# Binding a Strand Edge on a Retroviral Protease Domain

How does a small protein hold on to an exposed strand edge? The backbone there needs hydrogen-bond partners, while the greasy side chains around it need cover from water. That was the problem posed by our target, the Peptidase A2 domain of the Gag-Pol polyprotein from Xenotropic MuLV-related virus.

Target sequence: VTFLVDTGAQHSVLTQNPGPLSDKSAWVQGATGGKRYRWTTDRKVHLATGKVTHSFLHVPDCPYPLLGRDL

Starting minibinder, 84 residues long: QPFNYVPLIRLANGETLSKSEQREGVRSFRRNGRREIRRAFREMPGFSESVIDRKLRRIERVLKAGRPGPSHSDFSFPMEVDVE

All structures and outcomes here were predicted by computation, not measured.

At the outset, binder residues 76 to 81 formed a strand alongside target V1 to D6. The binder's first helix rested against target A48 and T49, while its F41, M44 and F47 gathered around target L4. Each trial mutated the best design so far, which I will call the template.

## Trial 1: F75S and E84Y

Binder F75 touched target T7, while E84, at the tail, hydrogen-bonded to target R43, K44 and H46. In the prediction, F75S with E84Y likely left complex formation unaffected. S75 made no steady contact, but Y84 kept the backbone pairing with K44. Binder H72 now met T7, perhaps compensating.

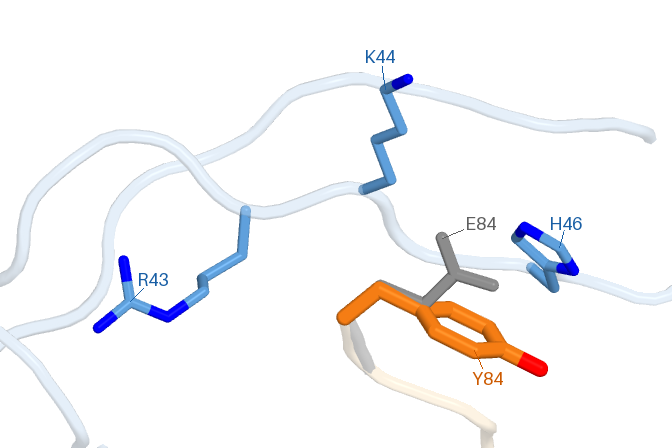
E84Y, with the old side chain gray, the new one orange, and target R43, K44 and H46 blue. Only one of the repeated predictions is pictured each time, with dashes for its possible hydrogen bonds; some don't hold up in repeat predictions, and the text doesn't count them.

## Trial 2: D82V

Binder loop residue D82 lay against target H46, paired backbone to backbone. D82V was predicted to be neutral for binding. Valine kept both interactions, suggesting that the backbone mattered more here than the charge.

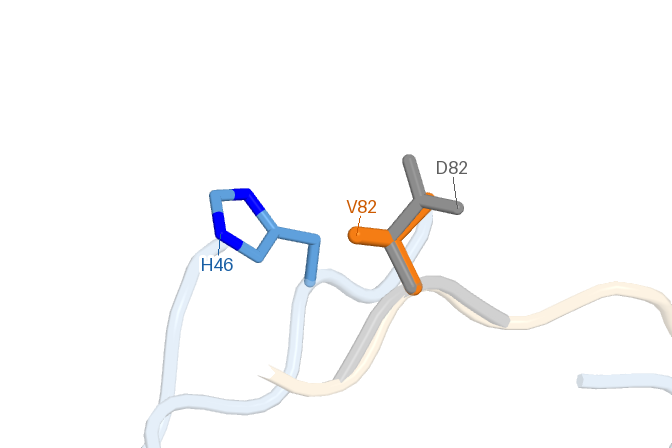
D82V beside target H46.

## Trial 3: E80K and E84Q

In the binder's strand, E80 hydrogen-bonded to target V1 and T2, while E84 held target R43, K44 and H46. Upon E80K and E84Q, the modelled complex formed about as readily. K80 merely leaned on T2, and Q84 kept the bonds to K44 and H46. Neither acid seemed essential.

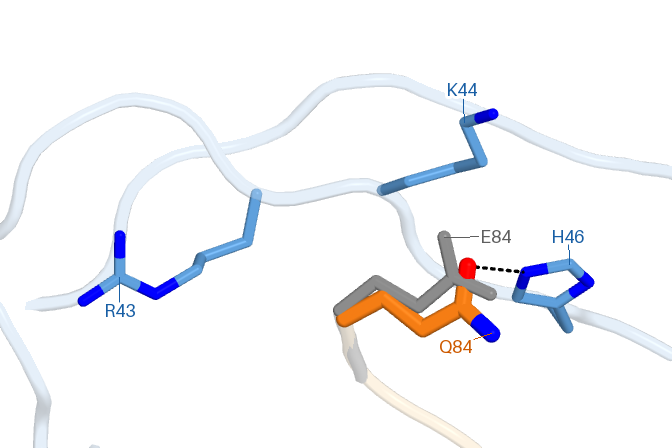
E84Q beside target R43, K44 and H46.

## Trial 4: I9M

Now to the binder's first helix, where I9 touched target T49. Put simply, I9M was predicted to make this binder stick more tightly, and it entered the template. Methionine reached target V5 and L47. Its longer, unbranched chain probably fitted this hydrophobic surface more easily.

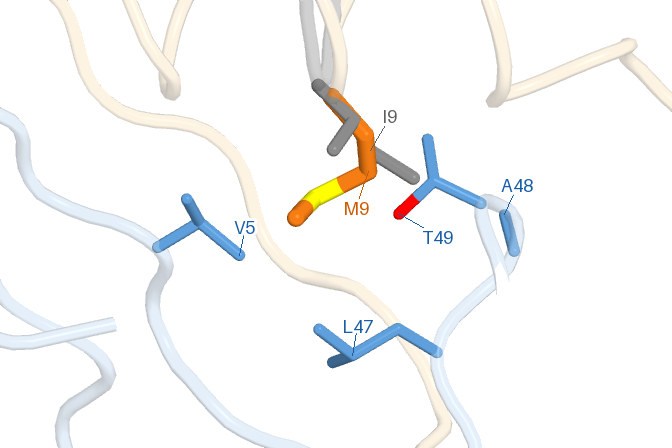
I9M among target V5, L47, A48 and T49.

## Trial 5: E80D

Binder E80 still bonded to target V1 and T2. For the binder carrying E80D, computed association was on par with the template. The shorter aspartate kept only a hydrogen bond to T2, so the other contacts apparently added little.

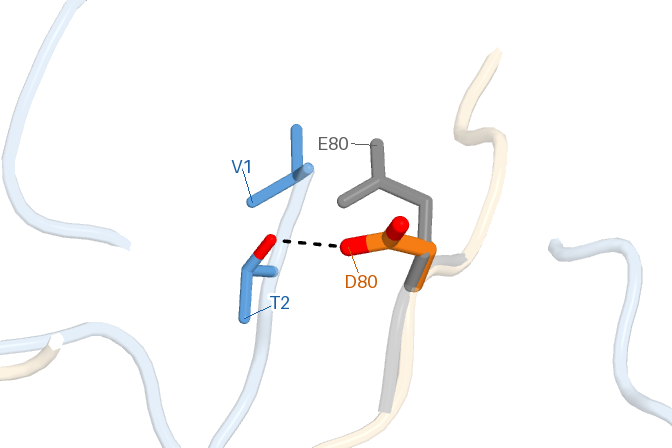
E80D beside target V1 and T2.

## Trial 6: M9V, S76G and D82V

Binder M9 touched target V5 and L47, strand residue S76 met target L4 and D6, and D82 paired with target H46. Together, the three mutations likely disfavored complex formation in the model. V9 fell back to target T49, G76 only grazed the target, and V82 kept its pairing. Lost packing or a floppier strand could have been responsible.

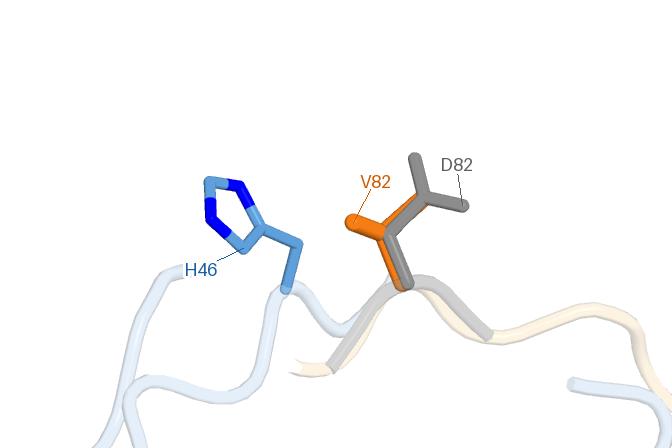
D82V next to target H46.

## Trial 7: D74Y and D82K

Binder loop residue D74 touched target T7 and G8, hydrogen-bonding to the former, and D82 faced target H46. D74Y with D82K was neutral for predicted binding. Tyrosine lost the hydrogen bond but stayed in contact, and lysine preserved the backbone pairing despite the reversed charge.

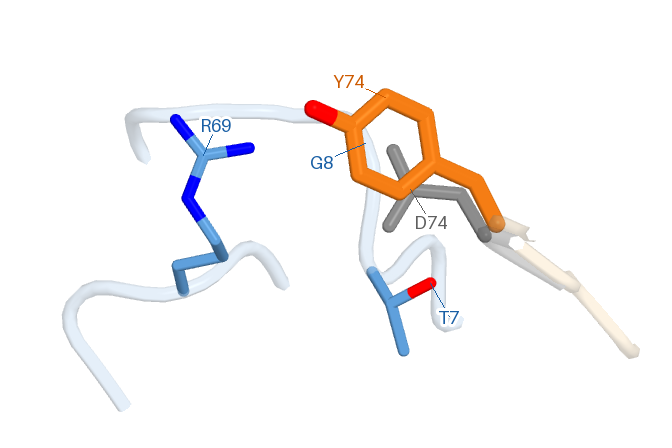
D74Y near target T7, G8 and R69.

## Trial 8: N13Q and E84Q

Binder helix residue N13 hardly reached target T49 and L71, while E84 bonded to target R43, K44 and H46. Upon N13Q and E84Q, the predicted complex formed far more readily, and both joined the template. Q13 hydrogen-bonded to T49, and Q84 stayed bonded to K44 and H46. The extra reach at position 13 seemed the likelier cause, although neither mutation was tested alone.

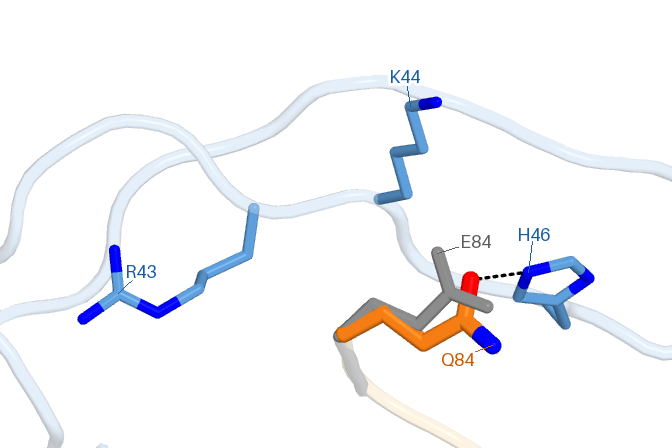
E84Q with target R43, K44 and H46.

## Trial 9: F77V

Binder strand residue F77 covered target V5 and paired with its backbone. Put simply, F77V made the modelled binder stick less tightly. Valine kept both interactions, but binder M9 shifted off V5 and binder F47 left target L4. The large ring may have organized the surrounding packing.

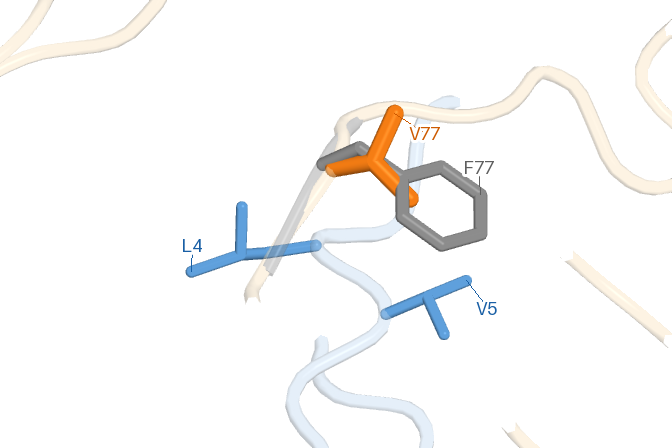
F77V beside target L4 and V5.

## Trial 10: F41V

From the binder's third helix, F41 pressed against target L4. With F41V, predicted association was disfavored relative to the template. Valine made no steady contact, and binder F47 also lost L4. The smaller side chain probably loosened this hydrophobic cluster.

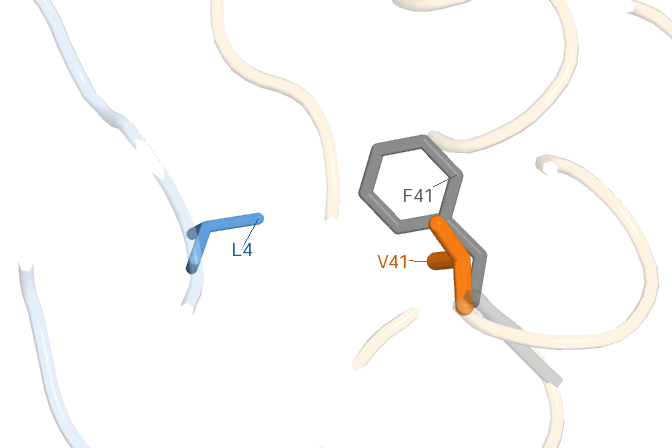
F41V with target L4.

## Trial 11: M9N, M44F and E80Y

In this template, binder M9 touched target V5 and T49, loop residue M44 met target L4 and Y64, and E80 bonded to target V1 and T2. As modelled, the three mutations likely left complex formation unaffected. N9 bonded to the backbone of target A48, F44 added contacts with target T2 and F3, and Y80 rested on V1. Binder F41 and F47 left L4, so gains and losses may have cancelled.

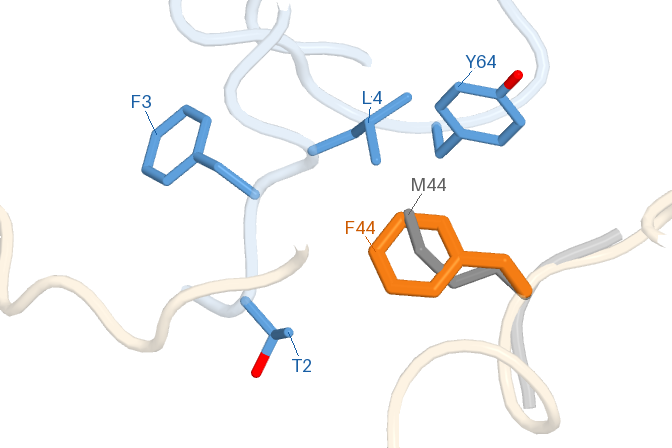
M44F among target T2, F3, L4 and Y64.

## Trial 12: D82S

Back at the binder's tail, D82 paired with target H46. D82S was computed to be neutral for binding. Serine kept the same contacts, as valine and lysine had, again pointing to the backbone.

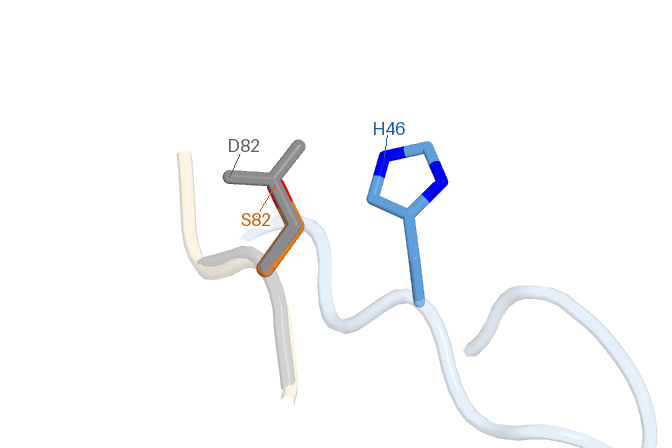
D82S beside target H46.

## Trial 13: A12H, R58M and E80K

Binder A12, in the first helix, only brushed target V5 and T7. R58, in the fourth, had no steady target contact, and E80 bonded to target V1 and T2. Upon these mutations, the modelled complex formed more readily, and all three were carried forward. H12 nestled among target V5, T7, L67 and G68, hydrogen-bonding to the G68 backbone. M58 stayed clear, and K80 scarcely made contact. A ring that both fills space and hydrogen-bonds offered a plausible explanation, though it was never isolated.

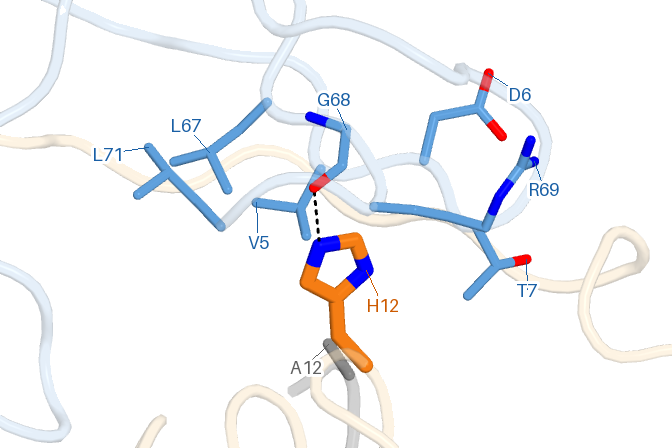
A12H among target V5, T7, L67, G68 and their neighbors.

## Trial 14: M9V

Binder M9 again lay against target V5 and L47. Put simply, M9V was predicted to make the binder stick less tightly. Valine touched only target T49, binder Q13 lost its hold there, and binder H12 left target L67. A short, branched side chain may have seated the helix less well.

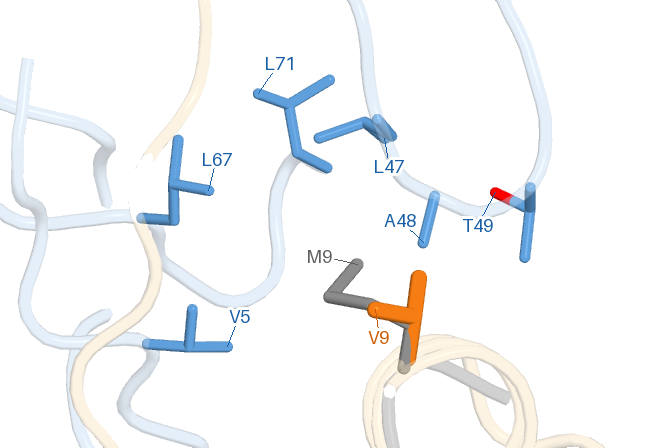
M9V among target V5, L47, A48, T49, L67 and L71.

## Trial 15: V6T, A40D and K80Q

In the binder's helices, V6 touched target A48 and A40 had no steady target contact, while strand residue K80 skimmed target V1 and T2. With all three mutations, predicted association was on par with the template. T6 bonded to the A48 backbone, and Q80 to V1 and T2, while binder M9 traded target V5 and L47 for T49. The new bonds may have done little more than replace bonds to water.

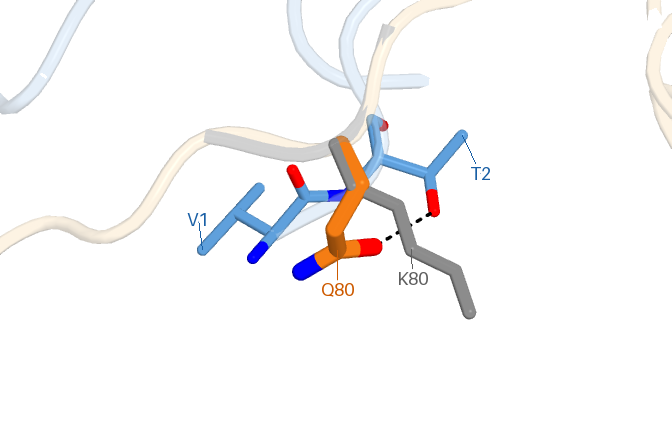
K80Q beside target V1 and T2.

## Trial 16: Q13M and M79W

Binder Q13 hydrogen-bonded to target T49 and the L71 backbone. Strand residue M79 paired with target F3 and covered target V5. By the prediction, Q13M with M79W likely disfavored complex formation, and by a wide margin. M13 still touched T49 but lost both bonds. W79 spread onto target L47 and A48, while binder V6, M9 and H12 each lost contacts. Missing hydrogen bonds, crowding by tryptophan, or both could have been the cause.

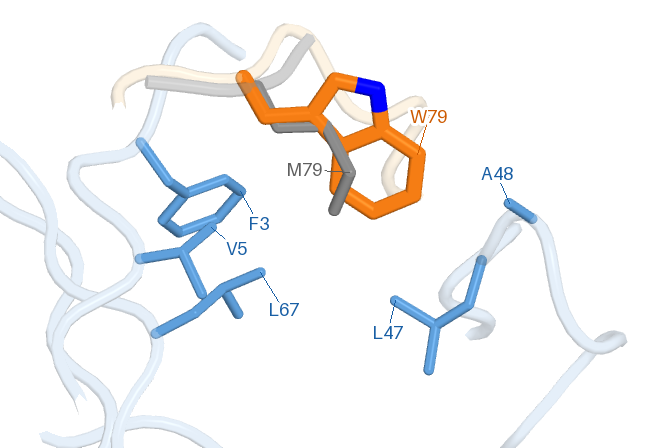
M79W among target F3, V5, L47, A48 and L67.

## Trial 17: V81R and Q84E

Binder strand residue V81 paired with target V1 and leaned on target F3, while Q84 paired with target K44. V81R with Q84E was unfavorable for predicted binding. Both pairings survived, and E84 bonded to target H46, but R81 left F3 for target H46, L47 and A48. Binder H12 lost target T7 and L67. Placing a long, charged side chain on a greasy surface was the likelier cost, though untested alone.

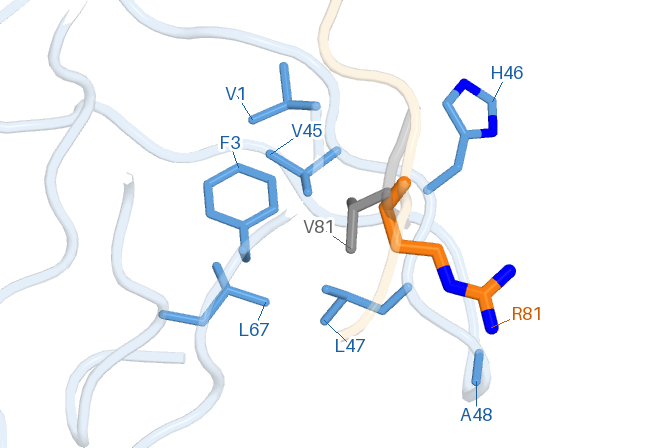
V81R among target V1, F3, H46, L47, A48 and their neighbors.

## What this target wants

The best design came from trial 13 and carried I9M, A12H, N13Q, R58M, E80K and E84Q. It was predicted to bind far better than the start, with a confidently modelled interface.

Final sequence: QPFNYVPLMRLHQGETLSKSEQREGVRSFRRNGRREIRRAFREMPGFSESVIDRKLRMIERVLKAGRPGPSHSDFSFPMKVDVQ

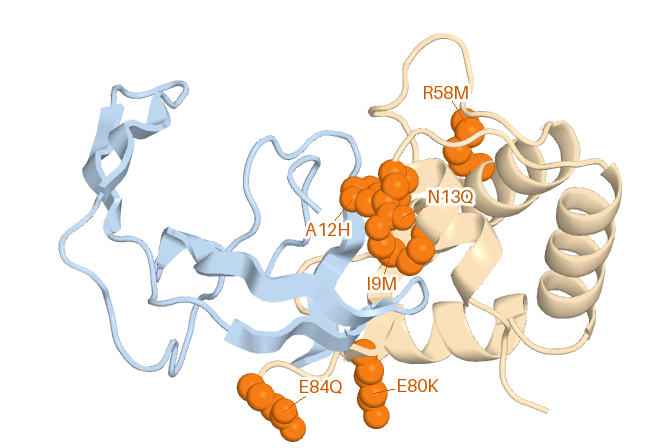
The final complex, with the target pale blue, the binder pale orange, and side chains that differ from the start as orange spheres.

So what should we take home? The predictions favored a binder strand whose F77, M79 and V81 paired with target V5, F3 and V1 and supplied hydrophobic cover. Phenylalanine was preferred to valine at binder positions 77 and 41. On the first helix, they favored flexible methionine at 9 and, with less direct evidence, histidine at 12 and glutamine at 13, which could hydrogen-bond to the target's loops. Binder positions 80, 82 and 84 accepted varied side chains, with backbone pairing preserved at the latter two.

The predictions argued against valine at binder positions 9, 41 and 77. More tentatively, they warned against charge at 81, and against combining a nonpolar residue at 13 with a bulky ring at 79.